The target is a DUF302 domain-containing protein from Mycobacteriaceae, possibly a single domain of it. The binder, a nanobody, meets it across helical surfaces and their adjoining loops.

Target sequence: MTEAVTTTTSHVATRLDIATSVPFETFCDALESAAPRFQRGPIDDIAARGGSWDEVLAAVARNAPHGLMIFSSLEAAPLMATAGIATRATGYLIGNHTIAERMFRHDPLALLYAPLRMLVHADDDGNAVLSLDQPSTLFGSLEDPRITAVGRELDGKVRGLLHAMGIEAHFPTDGD

Starting nanobody: EVQLVESGGGLVQAGGSLRLSCVASGITISKSLIAWYRQPPGNERDWVATIIKDWINYADSVKGRFTVSRDNAKNTLYLQMNSLEPEDTATYYCWDLKYNIWGQGTLVTVSS

Backbone model:
């Protein structure tokens, strides 16, 4: 029997709940178009033939024109409907291997918070609410300024996607 | 290959109207998120309007004056611009979200 040693770290994370005023299904369609699903095949082909990191960067850029890809999604409504619950919500894991690499090289704990976890749910008017923990606050908990800087870049990518949909969202800064 | 081509820009007097076109190839406009942007001389690009299927949103500065519409048979998006002001002078672009593709732009000049 091996005795485990537990070390604890407490940190503050800021959760953003963004009321988009976009119909739920329309917002999910737009998000899934902006962040296409991860295509593993091209990455596996590069690895199999001993290709370079530059080839990985190029393949990822083709997969993710806005720098983000969906790795996983879970629609709550089909399962919840069997329990008589009509609430519409979809959870997403959204990220980019080449962005994660810039953090992982400094601290493997970056993969606890990458890919980003996002929730979209319908409010009472049927409009999408996007919820996520603000990336800069999660990655900032690792206390490495190089990783925190990538977290701030990810804040900008989420804001940029919303801005393209005509949605202005405030993301708190360190001085807020 | 995805391509967007804007047209319809020109010189117009303040209070006038113009209709811009964005002709798409390689994508189906009715199934796409397309946005209009504008870049005033010497300034950054500003968002003007977005259309997603039947949902349309406008920047506050153009609400009530600009209207987005489309012709699915021609795979063309339109920007009808009314009550033009000198501040509307800019190069106007259409943009596709999915592929992150811009058109070449069309210049609108509004003279006082």
């Amino acid at each position: 029997m091996t005795e485990a040693v537990t070390t604890t770290t407490s940190h503050v994370a800021t959760r953003l709940d963004i009321a988009t005023s976009v119909p739920f299904e329309t917002f999910c369609d737009a998000l899934e178009s902006a962040a296409p699903r991860f295509q593993r095949g091209p990455i596996d082909d590069i690895a199999a033939r001993g290709g370079s990191w530059d080839e990985v960067l190029a393949a990822v850029a083709r997969n993710a024109p806005h720098g983000l890809m969906i790795f996983s999604s879970l629609e709550a409504a089909p399962l919840m409907a069997t329990a008589g619950i009509a609430t519409r919500a979809t959870g997403y894991l959204i990220g980019n291997h080449t962005i994660a690499e810039r953090m992982f090289r400094h601290d493997p704990l970056a993969l606890l918070y990458a890919p980003l976890r996002m929730l979209v749910h319908a409010d009472d008017d049927g409009n999408a609410v996007l919820s996520l923990d603000q990336p800069s606050t999660l990655f900032g908990s690792l206390e490495d300024p190089r990783i925190t800087a990538v977290g701030r870049e990810l804040d900008g990518k989420v804001r940029g996607l919303l801005h393209a949909m005509g949605i202005e969202a405030h993301f708190p800064t360190d001085g807020d | 290959e995805v391509q967007l081509v804007e047209s319809g820009g020109g010189l117009v007097q303040a209070g006038g109207s113009l209709r811009l076109s964005c002709v798409a190839s390689g994508i189906t406009i009715s199934k796409s998120l397309i946005a209009w942007y504008r870049q005033p001389p010497g300034n950054e690009r500003d968002w003007v309007a977005t259309i997603i299927k039947d949902w349309i949103n406008y920047a506050d500065s153009v609400k009530g004056r600009f209207t987005v519409s489309r012709d699915n048979a021609k795979n063309t998006l339109y920007l009808q611009m009314n009550s033009l002001e000198p501040e509307d002078t800019a190069t106007y672009y259409c943009w596709d979200l999915k592929y992150n593709i811009w058109g070449q732009g069309t210049l609108v000049t509004v003279s006082s």

The site includes target helix residues T26, D29, S33, A34, A164 and M165, bordered by loop residues V22, P23, P65, H66 and G166. Numbering is sequential along each chain, with no antibody scheme, and every substitution is in the binder. All structures and binding outcomes here are computed, not measured.

## Step 1: K53L, L97M, N100P

K53 in CDR2 forms a salt bridge with target D29. In CDR3, L97 packs against target A34 and H66 and makes a backbone hydrogen bond to H66, which N100 also touches. Introduced into the starting baseline, these substitutions produce a predicted loss in binding. No reliable pose emerges. Leucine cannot keep the salt bridge and proline restricts the backbone, so either may contribute.

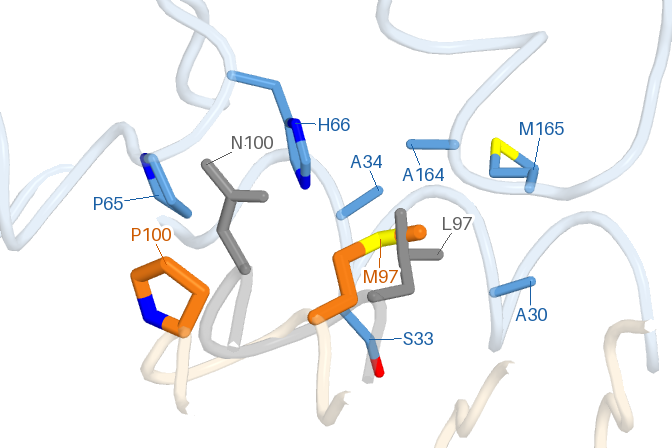
L97M and N100P near target A34, P65 and H66, with old side chains gray, new ones orange and target residues blue. Dashes in these pictures mark polar contacts in a single prediction; the description keeps to bonds found in a majority of the models.

## Step 2: A35G, Y99W

A35 in CDR1 has no lasting target contact, and Y99 in CDR3 only grazes target P65. Introducing the pair lowers predicted affinity. The placement is uncertain, and such sparse contacts do not explain the loss.

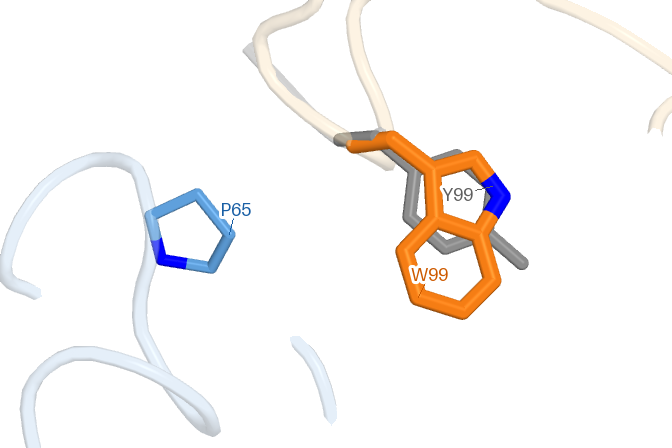
Y99W beside target P65.

## Step 3: T50M, N57I, W95R

In CDR2, T50 hydrogen-bonds to the target's A164 backbone and touches M165, while N57 bonds to its G166 backbone. W95 in CDR3 rests on target H66 and A164. When all three are replaced, binding should weaken. No dependable pose results, perhaps because two polar side chains are lost and a charge replaces a packing ring.

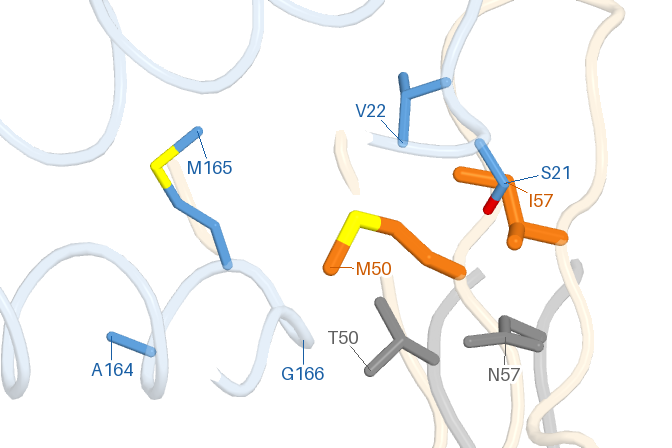
T50M and N57I near target A164, M165 and G166.

## Step 4: L33P, I52M, Y99G

L33 in CDR1 contacts target M165, I52 in CDR2 contacts target T26, and Y99 brushes target P65. Together, the substitutions produce about no net change in predicted binding, and the baseline stays. Binder P33 now meets target A30 and S33, M52 reaches V22, A30 and M165, and G99 still skims P65. The new packing may simply offset the old.

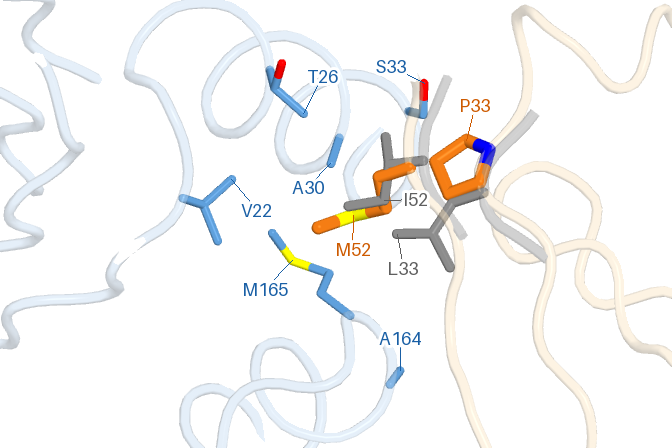
L33P and I52M near target V22, A30, S33 and M165.

## Step 5: T50Y, Y99K, N100D

T50 bonds to the target's A164 backbone, Y99 lies at the edge of P65, and N100 touches H66. Introducing these substitutions lowers modelled affinity, with no settled pose. Tyrosine, like methionine earlier, may be too large for position 50, though the new charges could also matter.

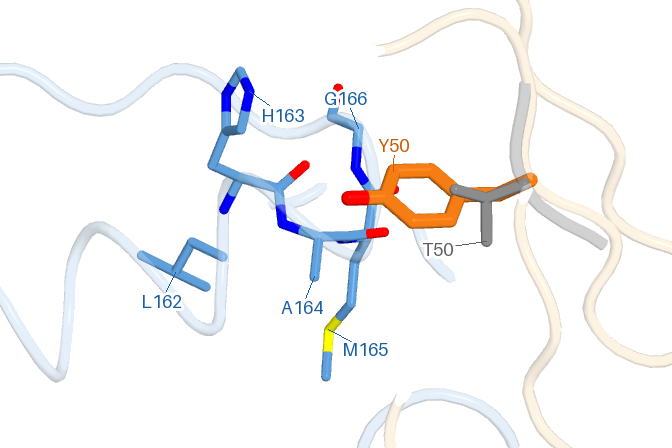
T50Y, laid onto the earlier design's pose, near target A164, M165 and G166.

## Step 6: K98F

K98 in CDR3 lies against target S33. When K98F is applied, binding should weaken. The complex cannot be placed reliably, and here a single substitution is responsible. A rigid, nonpolar ring may suit this serine's surroundings less than a flexible, charged lysine does.

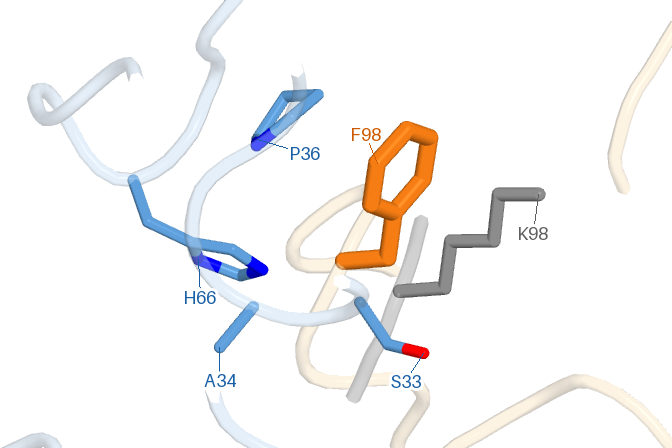
K98F near target S33, A34 and P36.

## Step 7: I52L, L97I

I52 touches target T26, while L97 contacts target A34 and H66. Introduced into the baseline, the pair produces a predicted gain in binding and is carried forward.

L52 now covers target D29 and A30. I97 packs against A34 and A164 and keeps the backbone bond to H66. Binder L33 also gains target A30 and S33, and W55 gains T26. Both swaps move a branch without changing size, which suggests a better shape match to the small helix residues, though neither is tested alone.

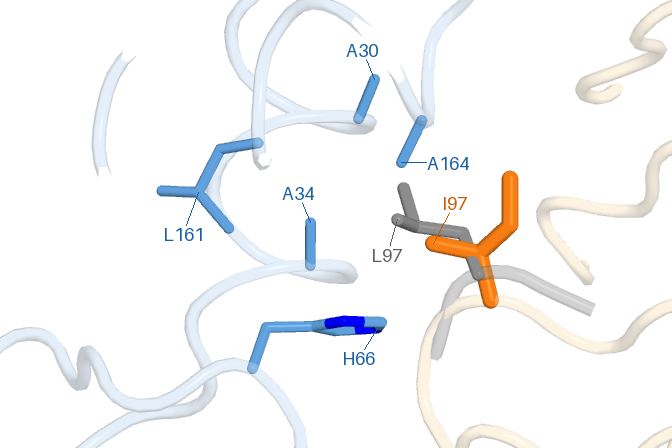
L97I among target A34, H66 and A164.

## Step 8: W95T, K98I, Y99V

W95 contacts target H66 and A164, K98 meets target S33, and Y99 is peripheral. Introducing this set sharply lowers predicted affinity, leaving the binding mode unresolved. Threonine probably cannot fill the space of tryptophan, and isoleucine again removes the charge at 98.

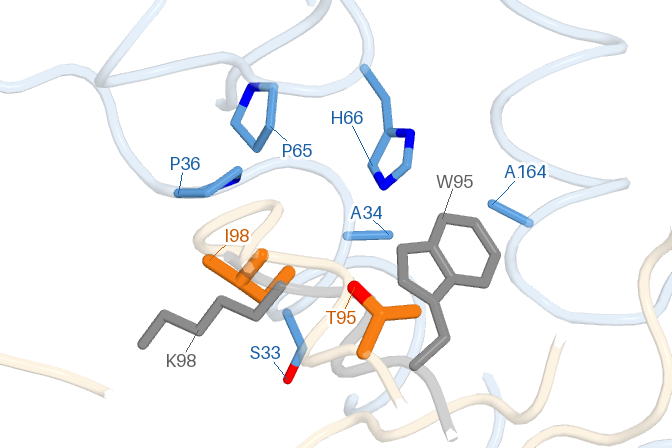
W95T and K98I near target S33, H66 and A164.

## Step 9: L52F, W55F

L52 sits on target D29 and A30, and W55 in CDR2 spans V22, P23 and T26. When both become phenylalanine, binding should weaken greatly. No credible pose is found. The ring may crowd the helix at 52 while covering too little at 55.

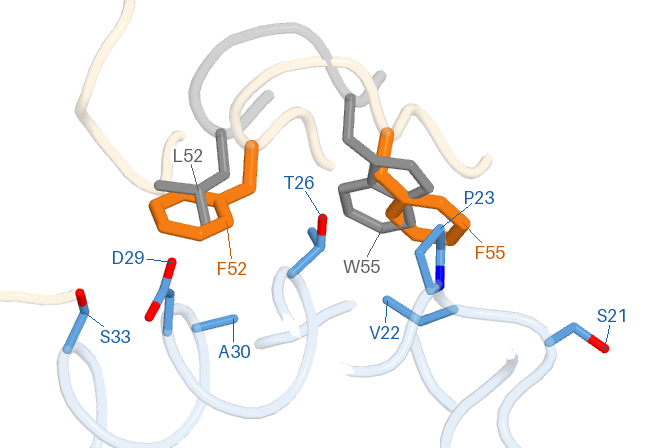
L52F and W55F near target V22, P23, T26, D29 and A30.

## Step 10: K53Y

K53 holds the salt bridge to target D29. Introduced into the baseline, K53Y produces a predicted gain in binding and is kept. Y53 both hydrogen-bonds to D29 and packs against it, while L52 picks up target T26. The charge is evidently dispensable here. Tyrosine probably helps by offering a broad face along with a hydrogen-bond donor, which the leucine of step 1 lacks.

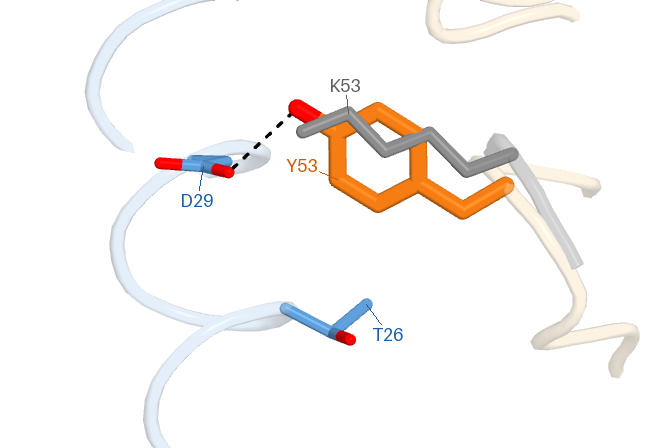
K53Y beside target T26 and D29.

## Step 11: L33I, Y99V

Binder L33 rests on target A30 and S33, while Y99 has no persistent contact. Introducing the pair greatly lowers expected affinity, and the pose is uncertain. Both new residues branch next to the backbone, which might disturb their loops, but the contacts do not settle the cause.

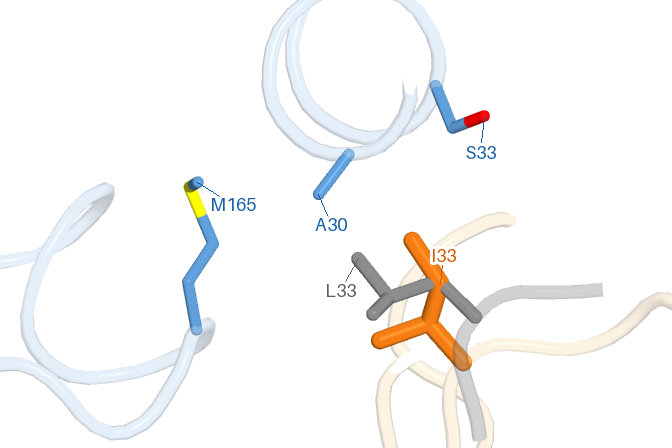
L33I near target A30, S33 and M165.

## Step 12: L52Y, I97L, K98S

L52 lies along target T26, D29 and A30, I97 contacts A34, H66 and A164, and K98 touches S33. When these substitutions are applied, binding should fall steeply. No trustworthy pose remains. Leucine at 97 is accommodated in the starting design, so the ring at 52 or the shortened side chain at 98 seems a likelier cause.

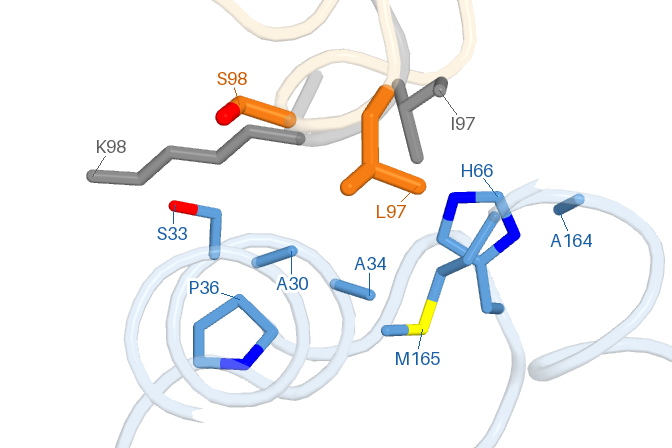
I97L and K98S near target S33, A34 and H66.

## Step 13: W95S, I97Y

W95 and I97 share target H66 and A164, and I97 also reaches A34. Introduced into the baseline, the pair produces a large predicted loss in binding, without a well-defined pose. Serine may leave a gap, while tyrosine may overfill the neighbouring space.

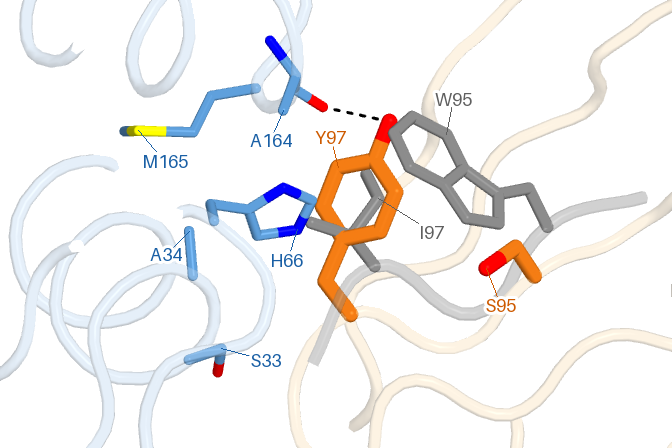
W95S and I97Y near target A34, H66 and A164.

## Step 14: L52H, Y99W, N100S

L52 contacts target T26, D29 and A30, Y99 has no regular partner, and N100 now rests on target P65. Introducing the three lowers predicted affinity sharply and leaves the placement unclear. Every ring tried at 52 accompanies a large loss, suggesting a poor fit there, although none is tested alone.

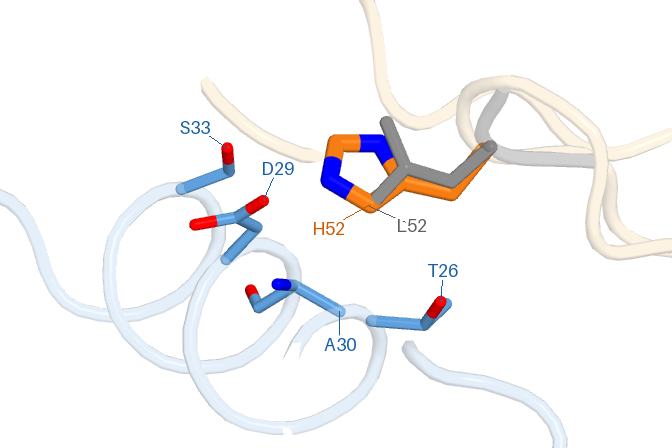
L52H beside target T26, D29 and A30.

## Step 15: L33Y, W55L

Binder L33 meets target A30 and S33, and W55 covers V22, P23 and T26. When both substitutions are applied, binding should weaken substantially. The pose is again unreliable. Tyrosine may be too bulky against the helix, and leucine too small to replace tryptophan.

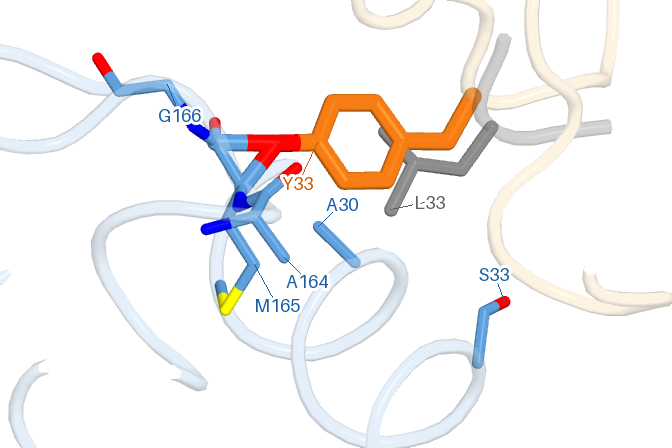
L33Y near target A30, S33 and M165.

## Step 16: I97V, Y99N, N100S

I97 contacts target A34, H66 and A164, Y99 has no stable contact, and N100 touches target P65. Introduced into the baseline, these substitutions produce a large predicted gain in binding and are carried forward.

V97 preserves the packing and the backbone bond to H66, N99 grazes P65, and S100 lies against it. Binder L33 regains target M165, and T50 packs against G166. A trimmer CDR3 may let the nanobody seat more closely, but no single substitution can be credited. N100S also appears in the loss at step 14.

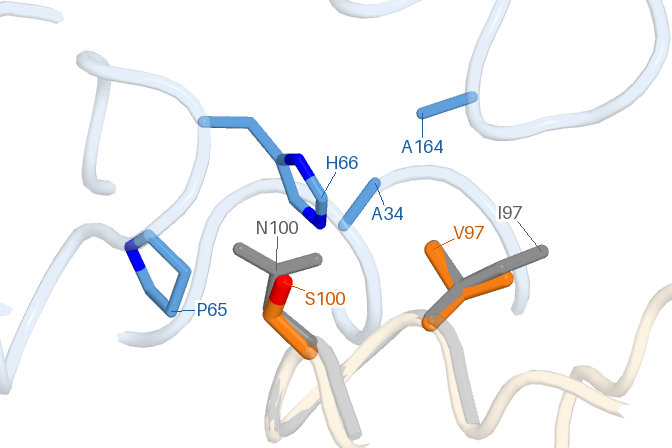
I97V and N100S near target A34, P65, H66 and A164.

## The resulting design

The best design is that of step 16, carrying I52L, K53Y, L97V, Y99N and N100S relative to the start. It is predicted to bind far better than the starting nanobody, with a confidently modelled interface.

Final sequence: EVQLVESGGGLVQAGGSLRLSCVASGITISKSLIAWYRQPPGNERDWVATILYDWINYADSVKGRFTVSRDNAKNTLYLQMNSLEPEDTATYYCWDVKNSIWGQGTLVTVSS

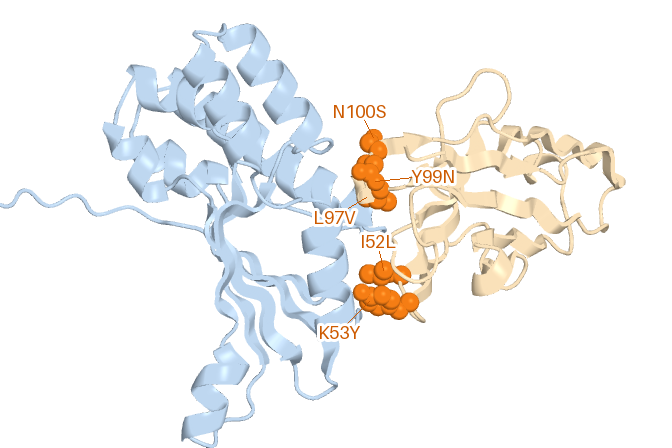
The final complex, with the target pale blue, the binder pale orange and side chains that differ from the start as orange spheres.

## What the target wants

Along the target helix from T26 to A34, the predictions favor leucines at binder positions 33 and 52, a tyrosine at 53 that packs and hydrogen-bonds with D29, and lysine at 98. They favor broad tryptophans at 55, over target V22, P23 and T26, and at 95, against H66 and A164. Position 97 suits a compact branched residue, valine or isoleucine, with its backbone bond to H66 intact.

Around target G166, the favored design retains framework W47, a small T50 and the hydrogen bond from N57. Near target P65, it uses the small polar pair N99 and S100.

The predictions argue against rings at 33, 52 and 97, bulk at 50, and smaller residues at 55 and 95. These cautions come from combined substitutions and remain tentative, whereas phenylalanine at 98 lowers predicted binding on its own.